Mutating a nanobody against integration host factor subunit alpha

The target is integration host factor subunit alpha from Caulobacter vibrioides: MKGATLTRADLCEAVHEEVGLTRQDCAGLVERTLDLVAEALEQGETVKLSGFGVFQVRAKRARMGRNPKTGEPAEIEPRRVIGFRASQVMKARIDRALGG

Starting nanobody, numbered sequentially rather than by an antibody scheme: QVQLVESGGGLVQAGGSLRLSCAASGRIYSILAMAWFRQAPGKEREFVAAVLDGGSTNYADSVKGRFTISRDNAKNTVFLQMNSLKPEDTAVYYCAARIVLREGGTRIFNKYWGQGTQVTVSS

Every structure and outcome here is a computed prediction, not a measurement.

1. T106H + R107K + N110L, all in the nanobody's CDR3, is predicted to diminish binding sharply, so the starting design stays as the parent, the best design so far. In the parent, T106 rests on target T46, R107 forms a salt bridge with target E45, and N110 hydrogen-bonds to target S50. The variant cannot be placed reliably on the target, leaving the responsible mutation unknown.

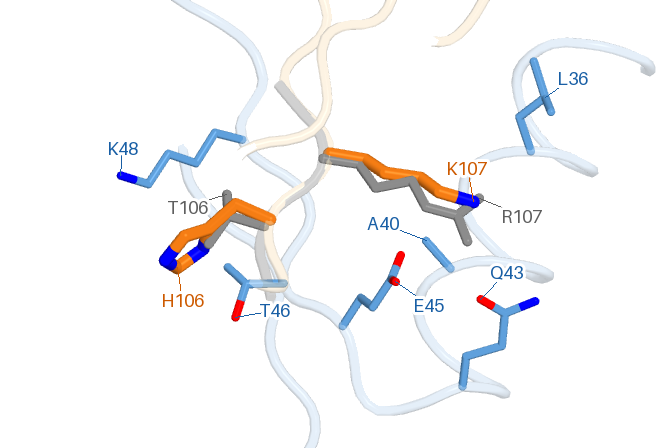
R107K and T106H near target Q43, E45 and T46, with old side chains in gray, new ones in orange and target residues in blue. In every panel, a dashed line is a polar contact in that particular model; the discussion ignores those that don't recur across predictions.

2. With S56G + R102Y, predicted affinity is lower. In CDR2, glycine lacks the hydroxyl that S56 offers target D25. In CDR3, Y102 lies against target E45 but cannot replace the arginine's salt bridge. Losing these polar interactions probably outweighs gains elsewhere, including a salt bridge from binder R107 to target E39.

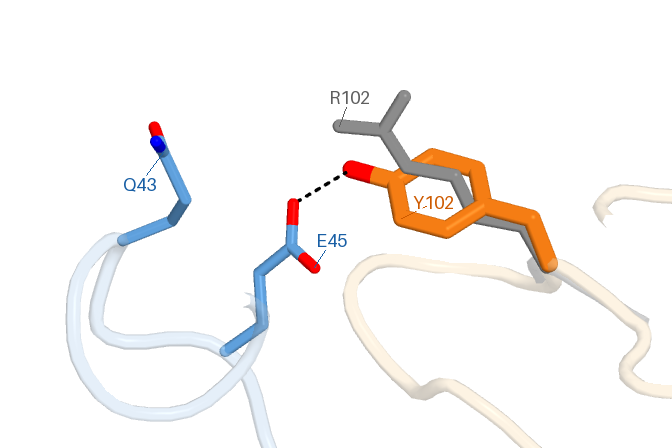
R102Y beside target Q43 and E45.

3. L52Q + R107L is predicted to be highly damaging. No dependable binding geometry emerges, so any explanation rests on the parent. Glutamine makes CDR2 position 52, beside target D25, more polar, while leucine at 107 cannot reproduce the arginine's bonds to target Q43 and E45. Either change could contribute.

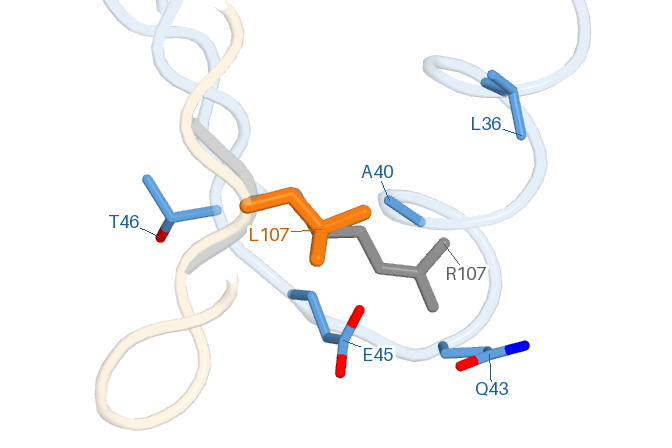
R107L near target A40, Q43 and E45.

4. N58Y + G105Y is predicted to destabilize the complex severely. In the parent, CDR2 residue N58 touches target L21 and hydrogen-bonds to target D25, while G105 pairs backbone to backbone with target T46. Tyrosine may be too bulky at either site, although the variant's placement is too uncertain to show this.

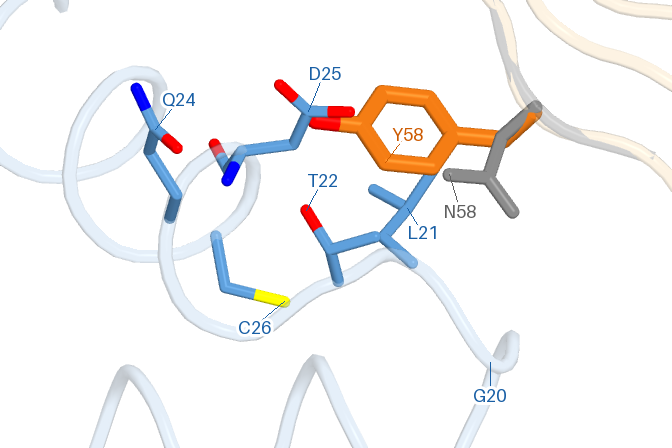
N58Y, laid onto the parent's pose, near target G20, L21 and D25.

5. Predicted affinity is lower for D53L + L101V. In CDR2, D53 forms a salt bridge with R32 on a target helix, whereas leucine only grazes that arginine. Neither residue at CDR3 position 101 keeps a lasting contact with the target, so the lost charge pair is the likelier cause.

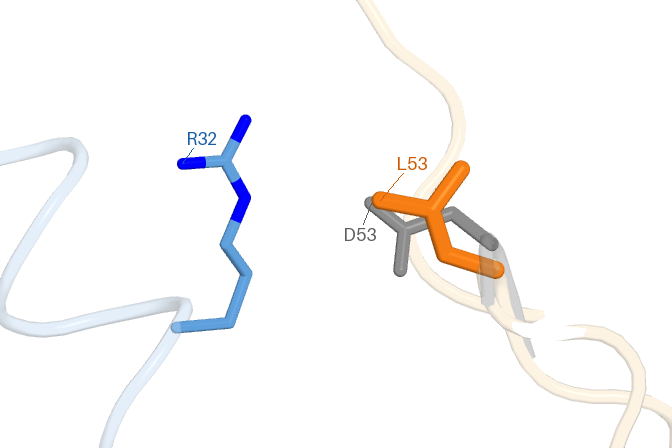
D53L beside target R32.

6. A33Y + N58G is predicted to boost binding, and this variant becomes the parent. In CDR1, Y33 reaches target L29, which alanine does not. G58 gives up the hydrogen bond to target D25, but binder L52 now settles against target L21 and L29. Better coverage of these leucines plausibly repays the loss, though neither mutation can be credited alone.

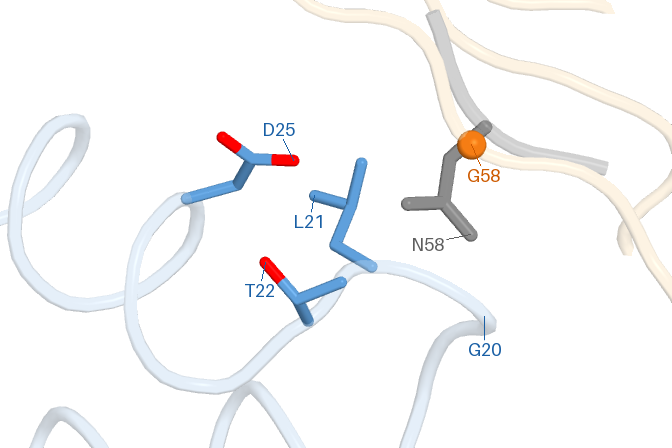
N58G near target G20, L21 and D25.

7. T57G + Y59F + R107K is predicted to be tolerated, with no clear gain, and the parent is retained. Binder positions 57 and 59 only skim the target before and after. K107 lacks the arginine's links to target E39 and Q43 but keeps the salt bridge to E45 and the backbone bonds to T46 and K48. Lysine alone is therefore unlikely to explain variant 1.

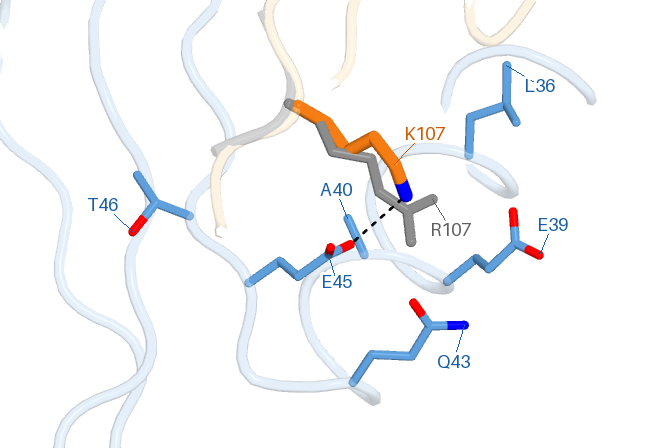
R107K near target E39, A40, Q43 and E45.

8. For Y33E + F109T, predicted affinity is far lower. The parent's F109, in CDR3, nestles among target L36, V37, V47 and L49, a hydrophobic patch where helix meets strand. Threonine would cover much less of it, and E33 would put a charge beside target L29. Both are plausible liabilities, but the variant yields no trustworthy complex to inspect.

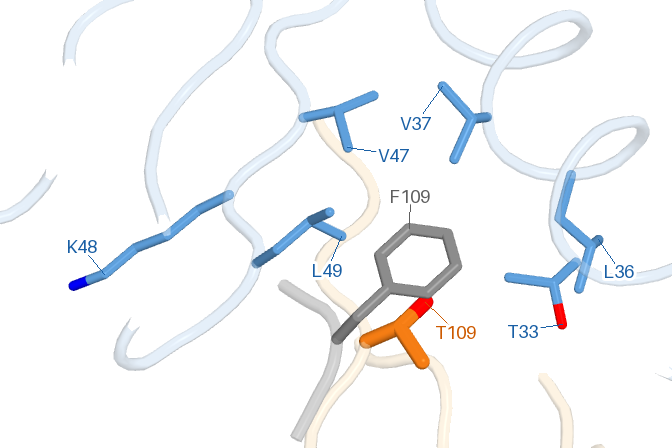
F109T, overlaid on the parent's pose, among target L36, V37, V47 and L49.

9. L32N + R102S is predicted to diminish binding. In CDR1, N32 exchanges the leucine's packing against target R32 and L36 for a hydrogen bond to T33. S102 loses the salt bridge to target E45, and binder L52 slips off target L21 and L29. The new hydrogen bond appears to be poor compensation.

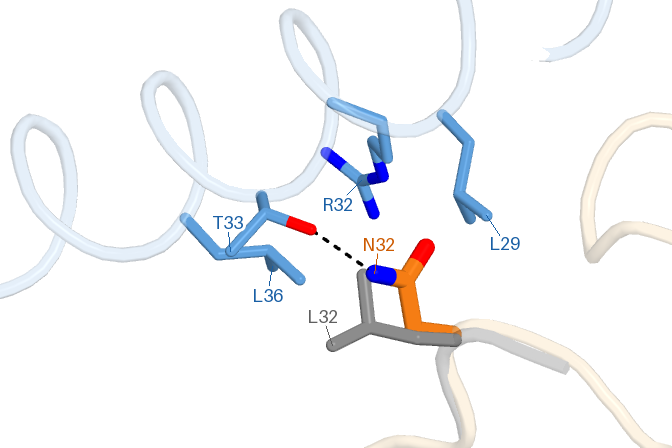
L32N near target R32, T33 and L36.

10. S30V + R107W is predicted to stabilize the complex, and both mutations are carried forward. In CDR1, V30 presses on target L36, which serine hardly reaches. W107 surrenders the arginine's salt bridges but spreads across target L36, E39, A40 and E45, hydrogen-bonds to E45 and preserves the backbone pairing. This partly nonpolar, partly acidic surface seems to suit a broad ring that can also donate a hydrogen bond, though V30 may share the credit.

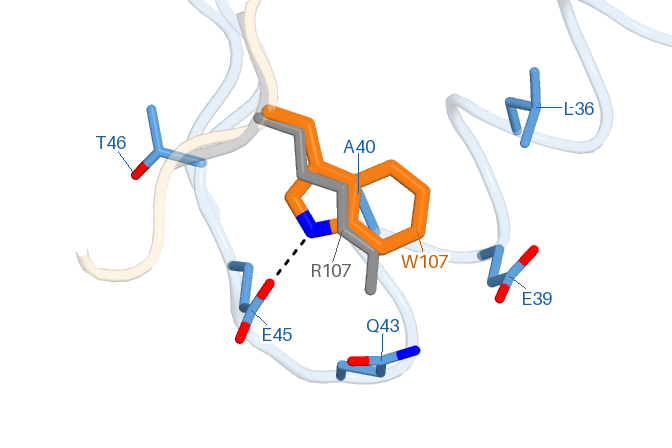
R107W among target L36, E39, A40 and E45.

11. L52N + G58R + N110R is predicted to be damaging. R58 gains a hydrogen bond to the backbone of target G20 and contact with L21, while R110 stays against target S50. However, N52 loses the leucine's hold on target L21, D25 and L29, and binder F109 loses a backbone hydrogen bond to target S50. The missing packing at 52 is a likely contributor.

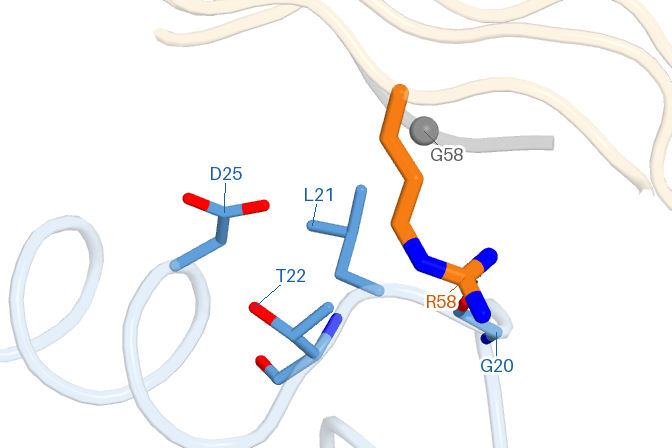
G58R beside target G20 and L21.

12. V30Y + L52H + W107Y leaves predicted affinity about the same, so the parent stands. Y30 still covers target L36, and H52 keeps the leucine's contacts while adding a hydrogen bond to target D25. Y107 lies over target E39, A40 and E45 and hydrogen-bonds to E39 and Q43. Each replacement seems to do much of its predecessor's job, although opposing effects could also cancel.

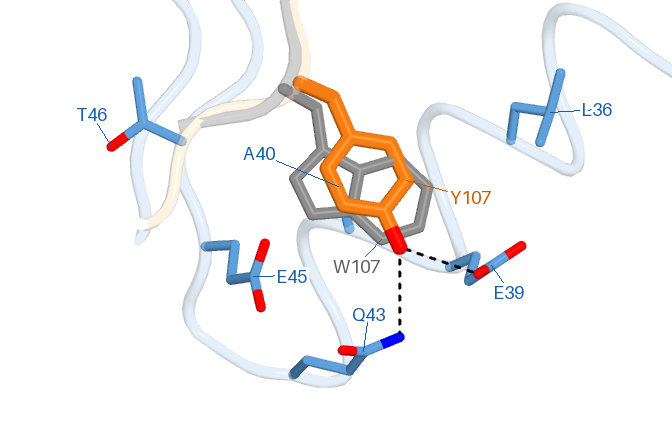
W107Y near target E39, A40, Q43 and E45.

13. Y33M + D53E + R98D is predicted to be advantageous and gives the new parent. E53 preserves the salt bridge to target R32, and binder L32 gains contact with target L29. M33, however, only brushes target L21 and L29, and CDR3 position 98 has no stable target contact with either residue. These contacts do not clearly explain the gain.

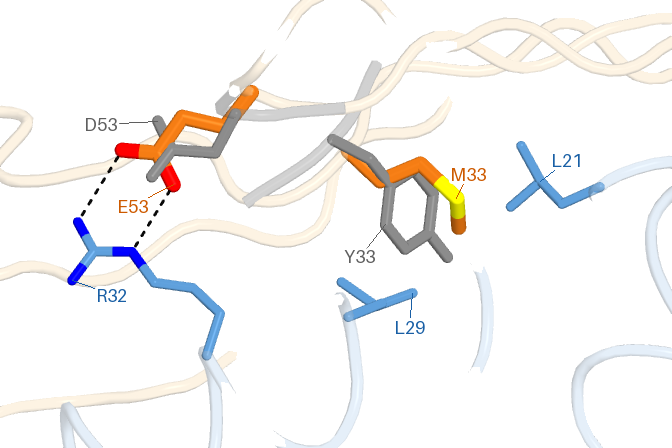
D53E and Y33M with target L21, L29 and R32.

14. L52Y + I108L + F109L is predicted to destabilize the complex greatly. L109 still pairs with the backbone of target K48 and S50 and touches L49, but loses the phenylalanine's contacts with T33, L36, V37 and V47. Y52 retains only target L29, while L108 gains packing against target K48. As in variant 8, an underfilled hydrophobic patch is a likely cause, though neither variant isolates it.

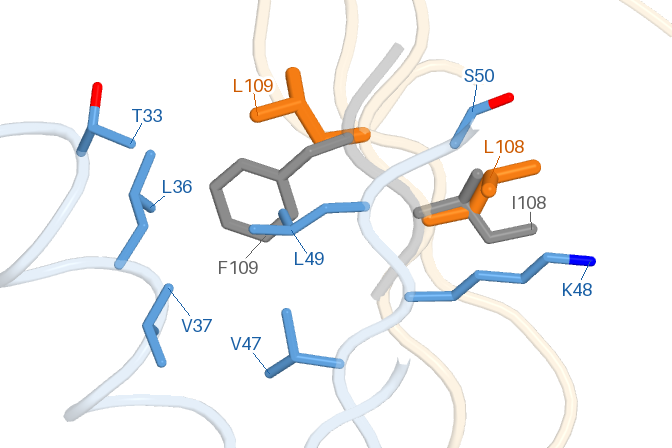
F109L and I108L near target L36, V37, V47, K48 and L49.

15. Predicted affinity is much lower with E53S + G58H + W107F. S53 abandons the salt bridge to target R32, and F107 loses both the contact with target L36 and the hydrogen bond to E45. H58 gains a hydrogen bond to target D25, but binder L52 parts from target L29. An aromatic ring alone may not suffice at 107, although the lost charge at 53 could matter as much.

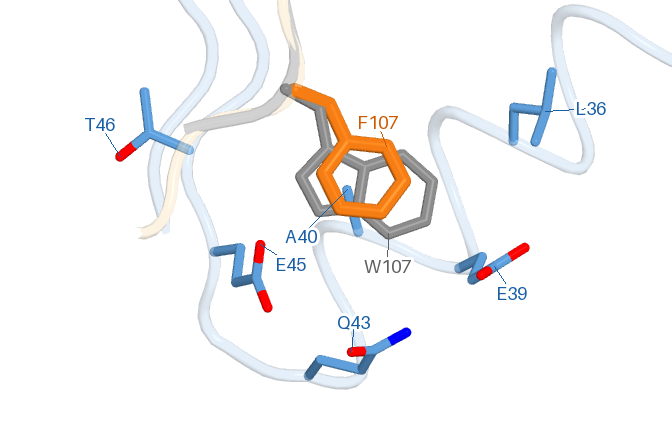
W107F near target L36, A40 and E45.

16. G58N + W107R, which restores two starting residues, is predicted to diminish binding and is not kept. R107 recovers salt bridges to target E39 and E45, and N58 hydrogen-bonds to the backbone of target G20. Yet the tryptophan's broad packing disappears, binder L52 loses target L29, and binder S56 loses target D25. The added polar bonds appear to be worth less than the contacts given up.

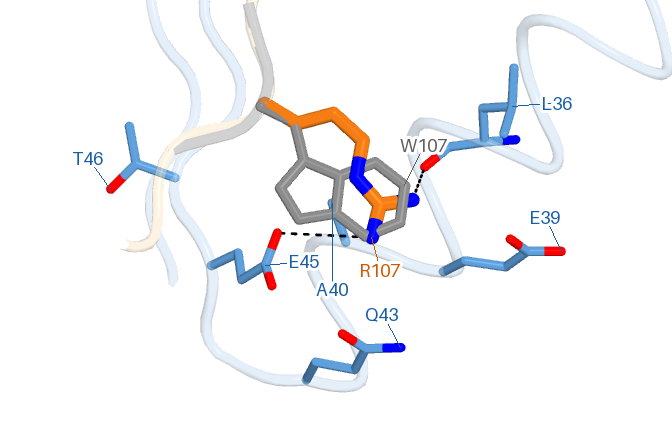
W107R among target L36, E39, A40 and E45.

The best design is variant 13, with far higher predicted affinity than the start and a confidently modelled interface. Relative to the start, it carries S30V + A33M + D53E + N58G + R98D + R107W.

Its sequence is: QVQLVESGGGLVQAGGSLRLSCAASGRIYVILMMAWFRQAPGKEREFVAAVLEGGSTGYADSVKGRFTISRDNAKNTVFLQMNSLKPEDTAVYYCAADIVLREGGTWIFNKYWGQGTQVTVSS

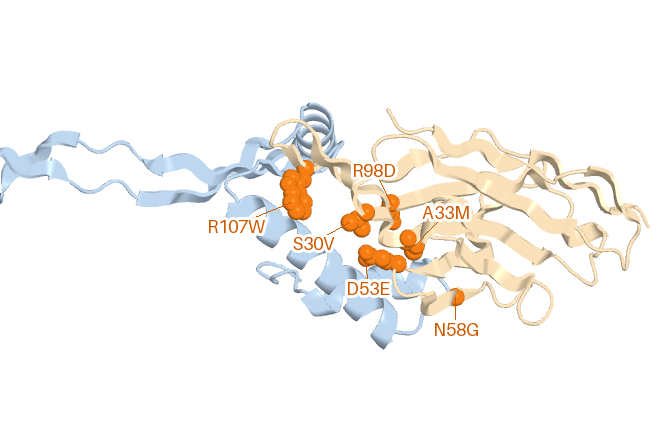
The whole final complex, with the target in pale blue, the nanobody in pale orange and side chains that differ from the start as orange spheres.

Against this target, the predictions favor a CDR3 that runs along a target strand, with binder residues 105, 107 and 109 bonding to the backbone of target T46, K48 and S50. They favor phenylalanine at 109 to fill the adjoining hydrophobic patch, and a ring that can donate a hydrogen bond at 107, either tryptophan or perhaps tyrosine. Along the target helix, they favor nonpolar packing from binder V30, L32 and L52, with histidine at 52 and tyrosine at 30 tolerated in combination. Framework residue F47 adds contact with target V19.

The preferred polar partners are an acid at binder 53 for target R32, serine at 56 for target D25 and arginine at 102 for target E45. Glycine at binder 58 may leave room for nearby packing. The predictions disfavor shrinking F109, removing the charges at 53 or 102, putting amide side chains at 32 or 52, and enlarging 58. Because every variant combines mutations, these preferences for single positions remain inferences.